Q: The target is a peptidase A2 domain-containing protein from Methanosarcinales.

Target sequence: MGVVYRPIVKVGLIDANGDLFELSMLVDSGADISIFSKRIGDIMWVDVEQGDEKIFRGIVGELIAYVHSIQMLINGRKVETRVAFAISEVPNLLGRLDVFDVFEICFTKGEDFCFSD

Starting binder: MRYVEIEVEVDDEDLVEEFKDEVYEALEDYDTDDLWFRISGRTILVGFRGEDDLPVDEVIRILERYGKVLSVKIEDEEDN

Structure prediction before any mutation:
Amino acid sequence: MGVVYRPIVKVGLIDANGDLFELSMLVDSGADISIFSKRIGDIMWVDVEQGDEKIFRGIVGELIAYVHSIQMLINGRKVETRVAFAISEVPNLLGRLDVFDVFEICFTKGEDFCFSD
Amino acid sequence: MRYVEIEVEVDDEDLVEEFKDEVYEALEDYDTDDLWFRISGRTILVGFRGEDDLPVDEVIRILERYGKVLSVKIEDEEDN
């Protein structure tokens, strides 16, 4: 009832130079948009604060982030994805925007993230 | 908290998957977050964050079997 499974998947990001970053992300179907720690944006040479500012407000505080469009590589497929780079160190979360519309996300006991056409 | 970045020039691009698997395995018994790899041909940057008992020397020894370690950056952080 109160337990939420958040599978961890390997996700590739293509930076402006065409280099591949690979990282583990928590899949969070409750997140409207994917969120990256600021450190990831810095390593990818993203000028984070040039993106559109988005403030995530919750009961315990605010998270400031900036929206960018980047290329993700998930299960061998490149997808243009709108994502938010935070200005603080936060978990890297894979959200719904431009991801769940492209892939069917499944969680199988004892297995990783599933891709379904 | 300890944040580590290691830059490696691997001997062969075909070894990247195997060395990634070994790094994941070396860290699996530790509380780590933000494990990431930046891959540019033979140049790989590895980053991870965790507690002070992270096996940094063991990870470096693993990476040296696959190539030349070009740099190591270690920062102790107490932001959270």

All structures and outcomes here are computed predictions, not measurements.

The first round makes Tyr24Glu and Ser40Phe in the binder. Is the variant predicted to be a stronger binder than the starting design, or a weaker one?

A: A weaker one. Binder Tyr24, in the first helix, rests against target Lys10 and hydrogen-bonds to target Ser24, while binder Ser40, in the second strand, hydrogen-bonds to target Asp19. The variant cannot be placed reliably, but phenylalanine lacks serine's hydroxyl and glutamate lacks tyrosine's ring, so either could matter. The start remains the working design.

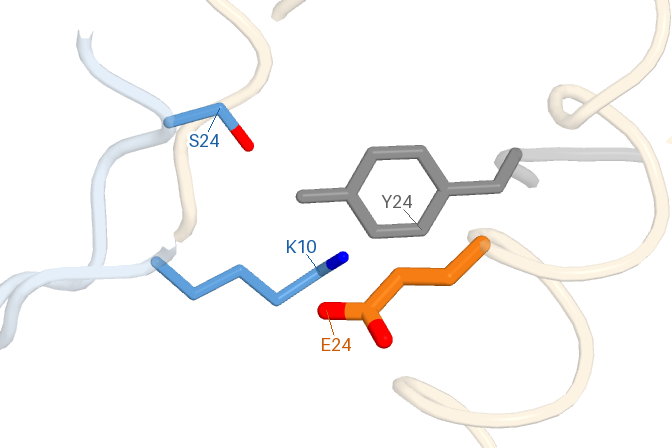
Tyr24Glu beside target Lys10 and Ser24, with the old side chain gray, the new one orange and target residues blue. The close-ups each come from a single predicted structure, whose polar contacts are dashed; a bond that most other predictions lack is treated as absent in the text.

Q: Would the Lys20Ala variant bind less well than the working design?

A: Yes, less well, by prediction. Binder Lys20, in the first helix, forms a salt bridge with target Glu22, which alanine cannot do. No dependable bound arrangement emerges, so the cause is uncertain.

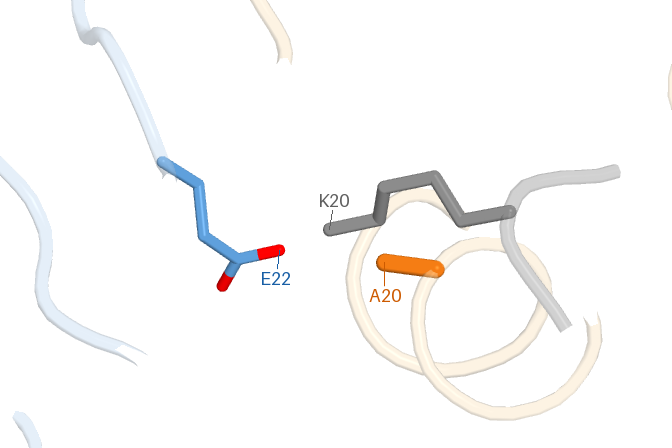
Lys20Ala beside target Glu22.

Q: Tell me whether Tyr3Phe leaves predicted binding better or worse.

A: Neither; it looks about equal, and tyrosine stays. Binder Tyr3, in the first strand, lies against target Arg39. Phenylalanine's ring may serve similarly, though this variant's placement is uncertain.

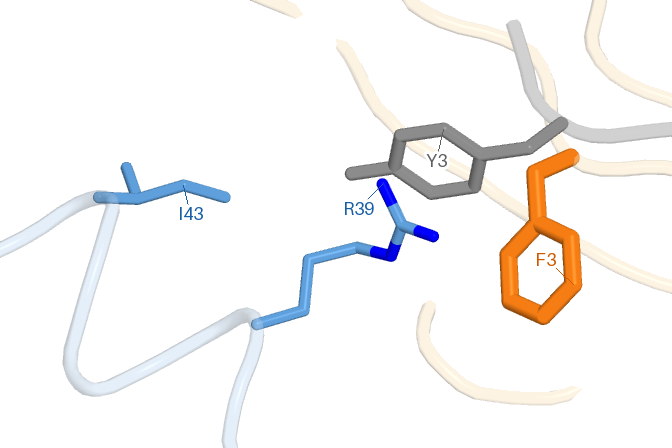
Tyr3Phe with target Arg39 and Ile43.

Q: Is the interaction likely to be reinforced by Lys20His with Asp34His?

A: No, it is predicted to be undermined. Binder Lys20 pairs with target Glu22, and binder Asp34, in the second strand, hydrogen-bonds to target Asn92 near the like-charged target Glu89. Mostly neutral histidines may replace these contacts poorly, but the new complex is too uncertain to tell.

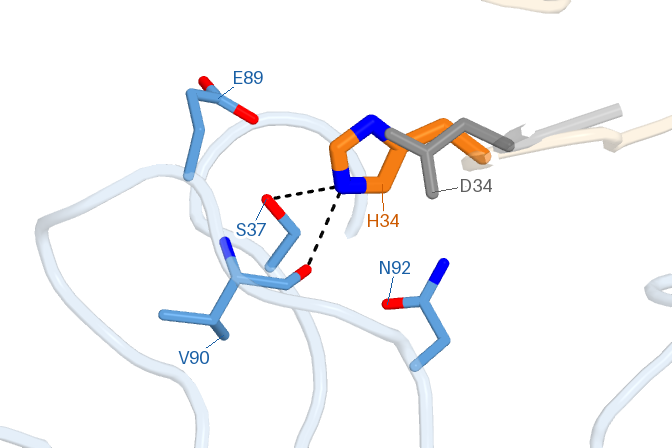
Asp34His among target Ser37, Glu89, Val90 and Asn92.

Q: Which better describes the predicted result of Arg38Val with Ser40Ala: a stronger binder or a weaker one?

A: A weaker one. Binder Arg38, in the second strand, forms salt bridges with target Asp15 and Asp19 and leans on target Phe21. The variant has no trustworthy placement, but valine lacks that reach and charge, and alanine cannot keep serine's hydrogen bond to target Asp19.

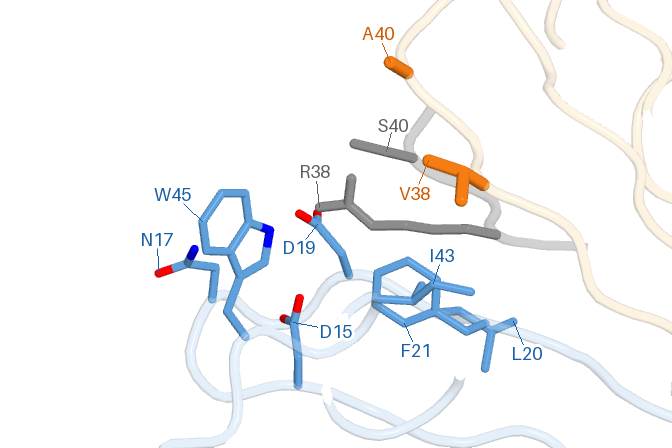
Arg38Val and Ser40Ala with target residues including Asp15, Asp19 and Phe21.

Q: Would a variant with Asp14Ser and Asp34Glu bind less well than the working design?

A: No, it is predicted to bind better, and it becomes the working design. Binder residue 34 leaves target Asn92 and the repelling Glu89 for a salt bridge with target Arg39, plausibly thanks to glutamate's extra length. Binder residue 14, in the first helix, makes no lasting contact either way, though this round does not separate the mutations.

Elsewhere, binder Tyr24 gains a hydrogen bond to target Glu22, and binder Arg38 trades its salt bridges for a hydrogen bond to the backbone of target Ile43. Binder Arg49 comes near the like-charged target Arg39.

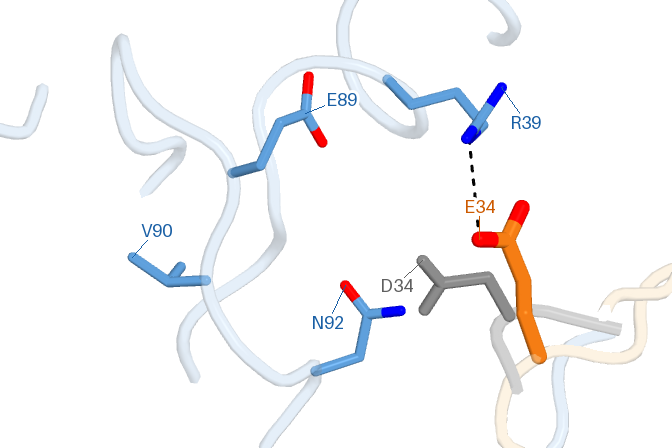
Asp34Glu with target Arg39, Glu89, Val90 and Asn92.

Q: Do Tyr24Asn and Phe37His leave modelled binding better or worse than in this new working design?

A: Worse. The short asparagine only grazes target Lys10 and lacks tyrosine's hydrogen bond to target Glu22. Binder His37, in the second strand, keeps the backbone hydrogen bond to that glutamate. Contacts with target Arg39, Ile43 and Leu20 also loosen, suggesting a wider disturbance from either mutation.

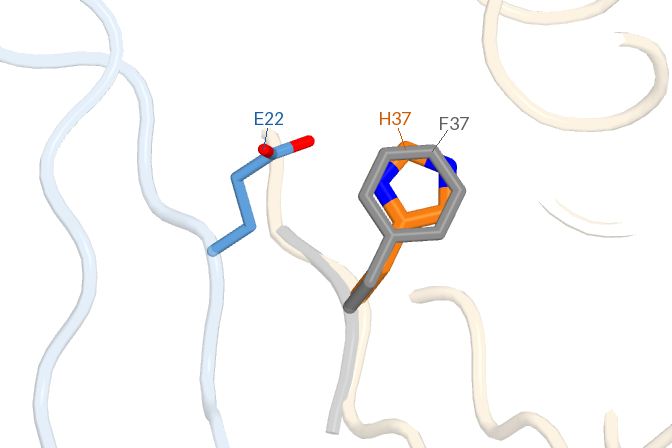
Phe37His beside target Glu22.

Q: Is Trp36Asp likely to reinforce the interaction?

A: No, the prediction is that it is severely undermined. Binder Trp36, in the second strand, covers target Phe21, Leu23, Ile40 and Ile43. No reliable complex emerges with aspartate, probably because a small, charged side chain suits this hydrophobic patch poorly.

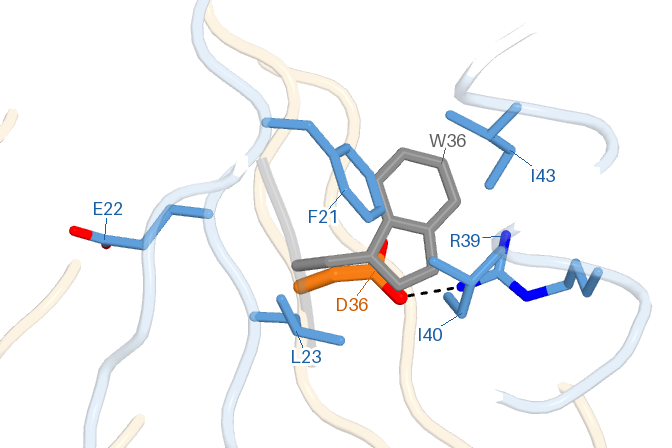
Trp36Asp with target residues including Phe21, Leu23, Ile40 and Ile43.

Q: Should we expect a stronger or a weaker binder from Tyr3Glu with Arg38Pro?

A: A far weaker one is predicted, with no dependable placement. The binder gives up the ring against target Arg39 and the arginine against target Phe21 and Ile43. Proline also lacks a backbone NH and may distort the strand that pairs with the target, though its effect is not isolated.

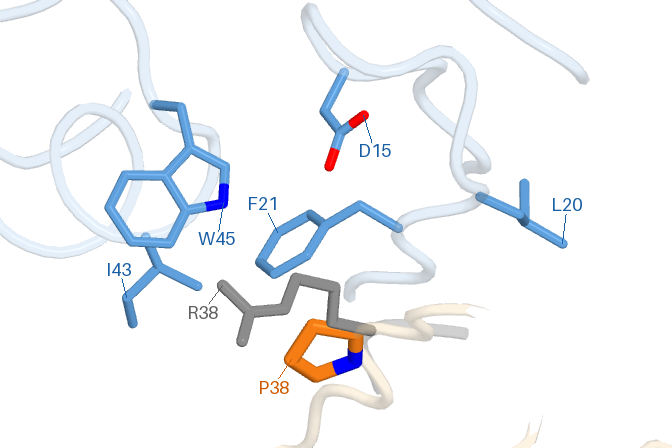
Arg38Pro, laid onto the earlier design's pose, with target Asp15, Leu20, Phe21, Ile43 and Trp45.

Q: Would Lys20Ala with Leu63Val bind less well than the working design?

A: No, it is predicted to bind far better, and both mutations are carried forward. The salt bridge to target Glu22 disappears, while binder Arg38 gains contact with target Trp45. Binder residue 63, in the second helix, has no stable target contact before or after.

These contacts hardly explain so large a gain. Lys20Ala alone hurts the starting design, so the difference presumably involves Leu63Val or the mutations adopted in between.

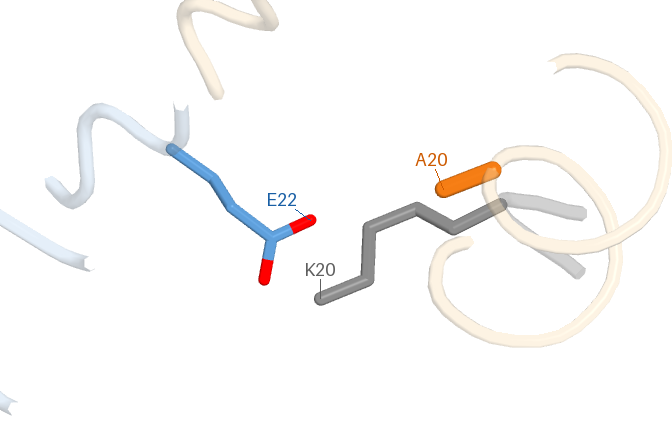
Lys20Ala next to target Glu22.

Q: Tell me whether Arg2Lys leaves computed binding better or worse.

A: Better, so it joins the working design. Neither side chain at this first-strand position steadily touches the target. Binder Glu34 stops nestling against target Arg39 but keeps the salt bridge. The contacts do not explain the improvement.

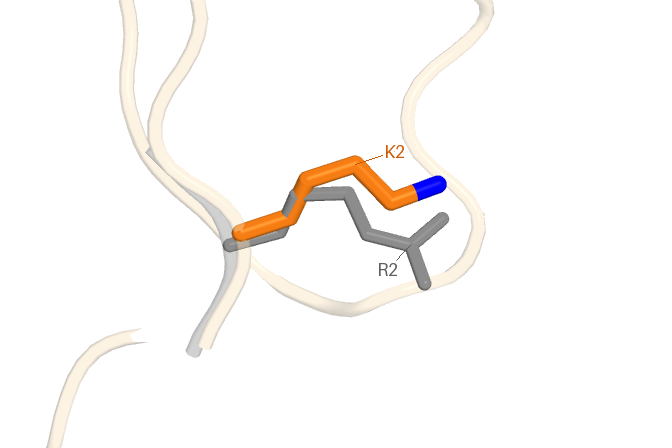
Arg2Lys, with no target residue close enough to be drawn.

Q: Are Tyr24Gln and Leu35Val likely to reinforce the interaction?

A: No, it is predicted to stay much as it is, so neither is kept. Glutamine hydrogen-bonds to target Ser24 in place of tyrosine's contacts with target Lys10 and Glu22. Binder Val35, in the second strand, retains leucine's backbone hydrogen bond to target Ser24. Binder Phe37 and Ile39 settle against target Glu22, perhaps compensating for the lost ring.

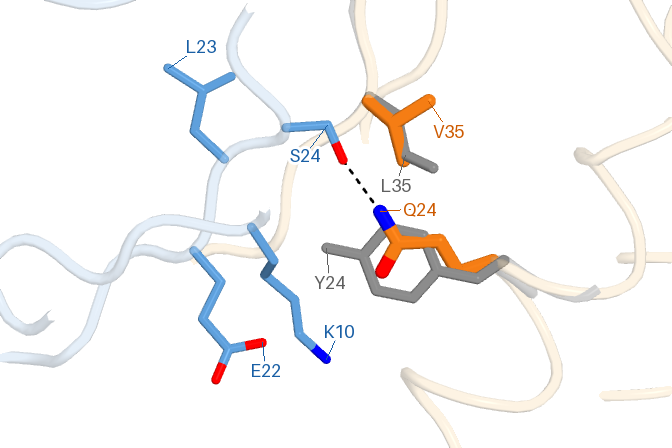
Tyr24Gln and Leu35Val with target Lys10, Glu22, Leu23 and Ser24.

Q: Which better describes Tyr24Gln with Ile39Val: stronger than the working design, or weaker?

A: Far weaker, as modelled. Here glutamine merely brushes target Lys10 and Ser24. Binder Ile39, in the second strand, holds target Leu20 through packing and a backbone hydrogen bond, and valine keeps neither. Binder Trp36 loses target Ile40, and binder Arg38 loses target Trp45, although polar contacts with target Asn92 and Asp15 return. The previous round points toward Ile39Val as the cause, unless Leu35Val masks a cost of glutamine there.

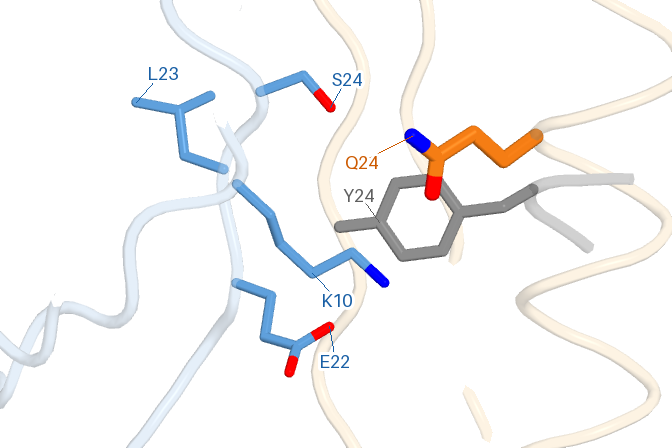
Tyr24Gln with target Lys10, Glu22, Leu23 and Ser24.

Q: Would the Ile39Met variant bind less well?

A: Yes, it is expected to. Methionine keeps both kinds of contact with target Leu20, and binder Asn80 newly touches target Val90, so no lost contact explains it. Isoleucine's particular size and shape may fit better than flexible methionine or shorter valine.

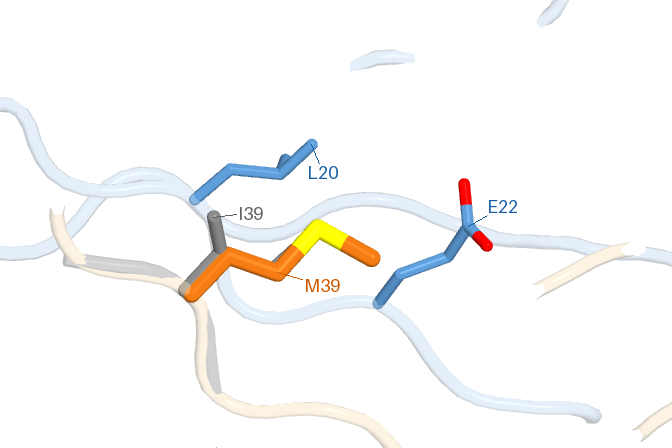
Ile39Met beside target Leu20 and Glu22.

Q: Do Ser40Asp and Arg49Leu leave predicted binding better or worse?

A: Far worse. Aspartate loses serine's hydrogen bond to target Asp19 and may be repelled by it. Binder Leu49, in the third strand, removes a like charge near target Arg39 but scarcely reaches that residue. Binder Glu34 gains contact with target Ile40, while binder Arg38 leaves target Trp45. Either mutation could contribute.

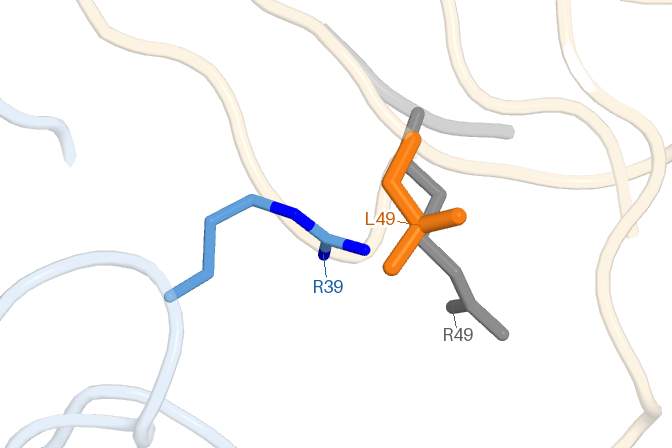
Arg49Leu beside target Arg39.

Q: Is the interaction likely to be reinforced by Ile39Tyr with Ser40Asn?

A: No, it is predicted to be greatly undermined. Tyrosine keeps the contacts with target Leu20 and adds packing and a hydrogen bond with target Glu22, but asparagine loses the link to target Asp19. The additions apparently cannot offset that loss, the extra bulk, or both.

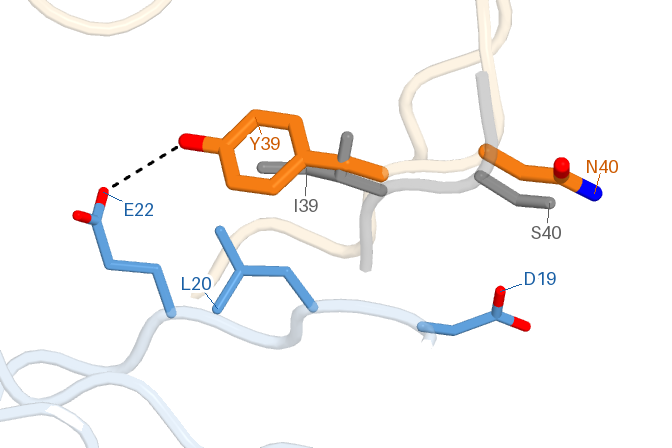
Ile39Tyr and Ser40Asn with target Asp19, Leu20 and Glu22.

Q: Which design comes out best overall?

A: The one carrying Arg2Lys, Asp14Ser, Lys20Ala, Asp34Glu and Leu63Val, predicted to bind far better than the start, with a confidently modelled interface.

Final binder: MKYVEIEVEVDDESLVEEFADEVYEALEDYDTDELWFRISGRTILVGFRGEDDLPVDEVIRIVERYGKVLSVKIEDEEDN

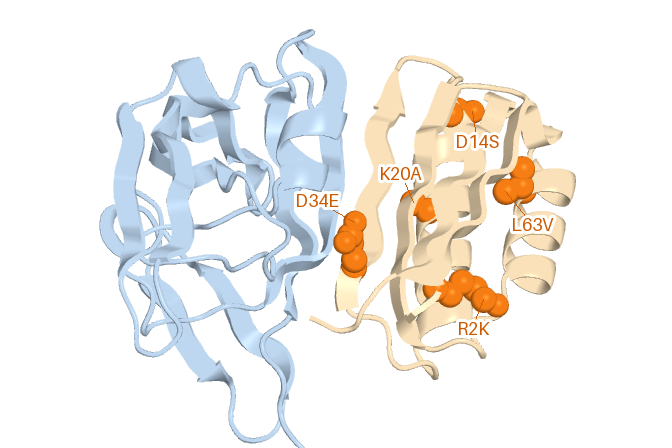
The whole final complex, with the target pale blue, the binder pale orange and side chains that differ from the start as orange spheres.

Q: What does this target want from a binder?

A: The predictions favor strand pairing, with the backbones of binder Leu35, Phe37 and Ile39 bonded to target Ser24, Glu22 and Leu20. Along that binder strand, they favor a large hydrophobic ring at 36 and isoleucine at 39. Paired mutations also suggest glutamate at 34 for target Arg39, a long arginine at 38 against target Phe21, Ile43 and Trp45, and a small hydroxyl at 40 for target Asp19.

Around the strand, binder Tyr3 and Glu77 meet target Arg39, while binder Tyr24 and Asp21 meet target Lys10, giving each positive charge a ring and an acid.

The predictions disfavor aspartate at binder position 36 and methionine at 39. Every combination replacing binder Arg38, Ile39 or Ser40 also fares worse, so they favor preserving those side chains while exploring positions outside the contact surface.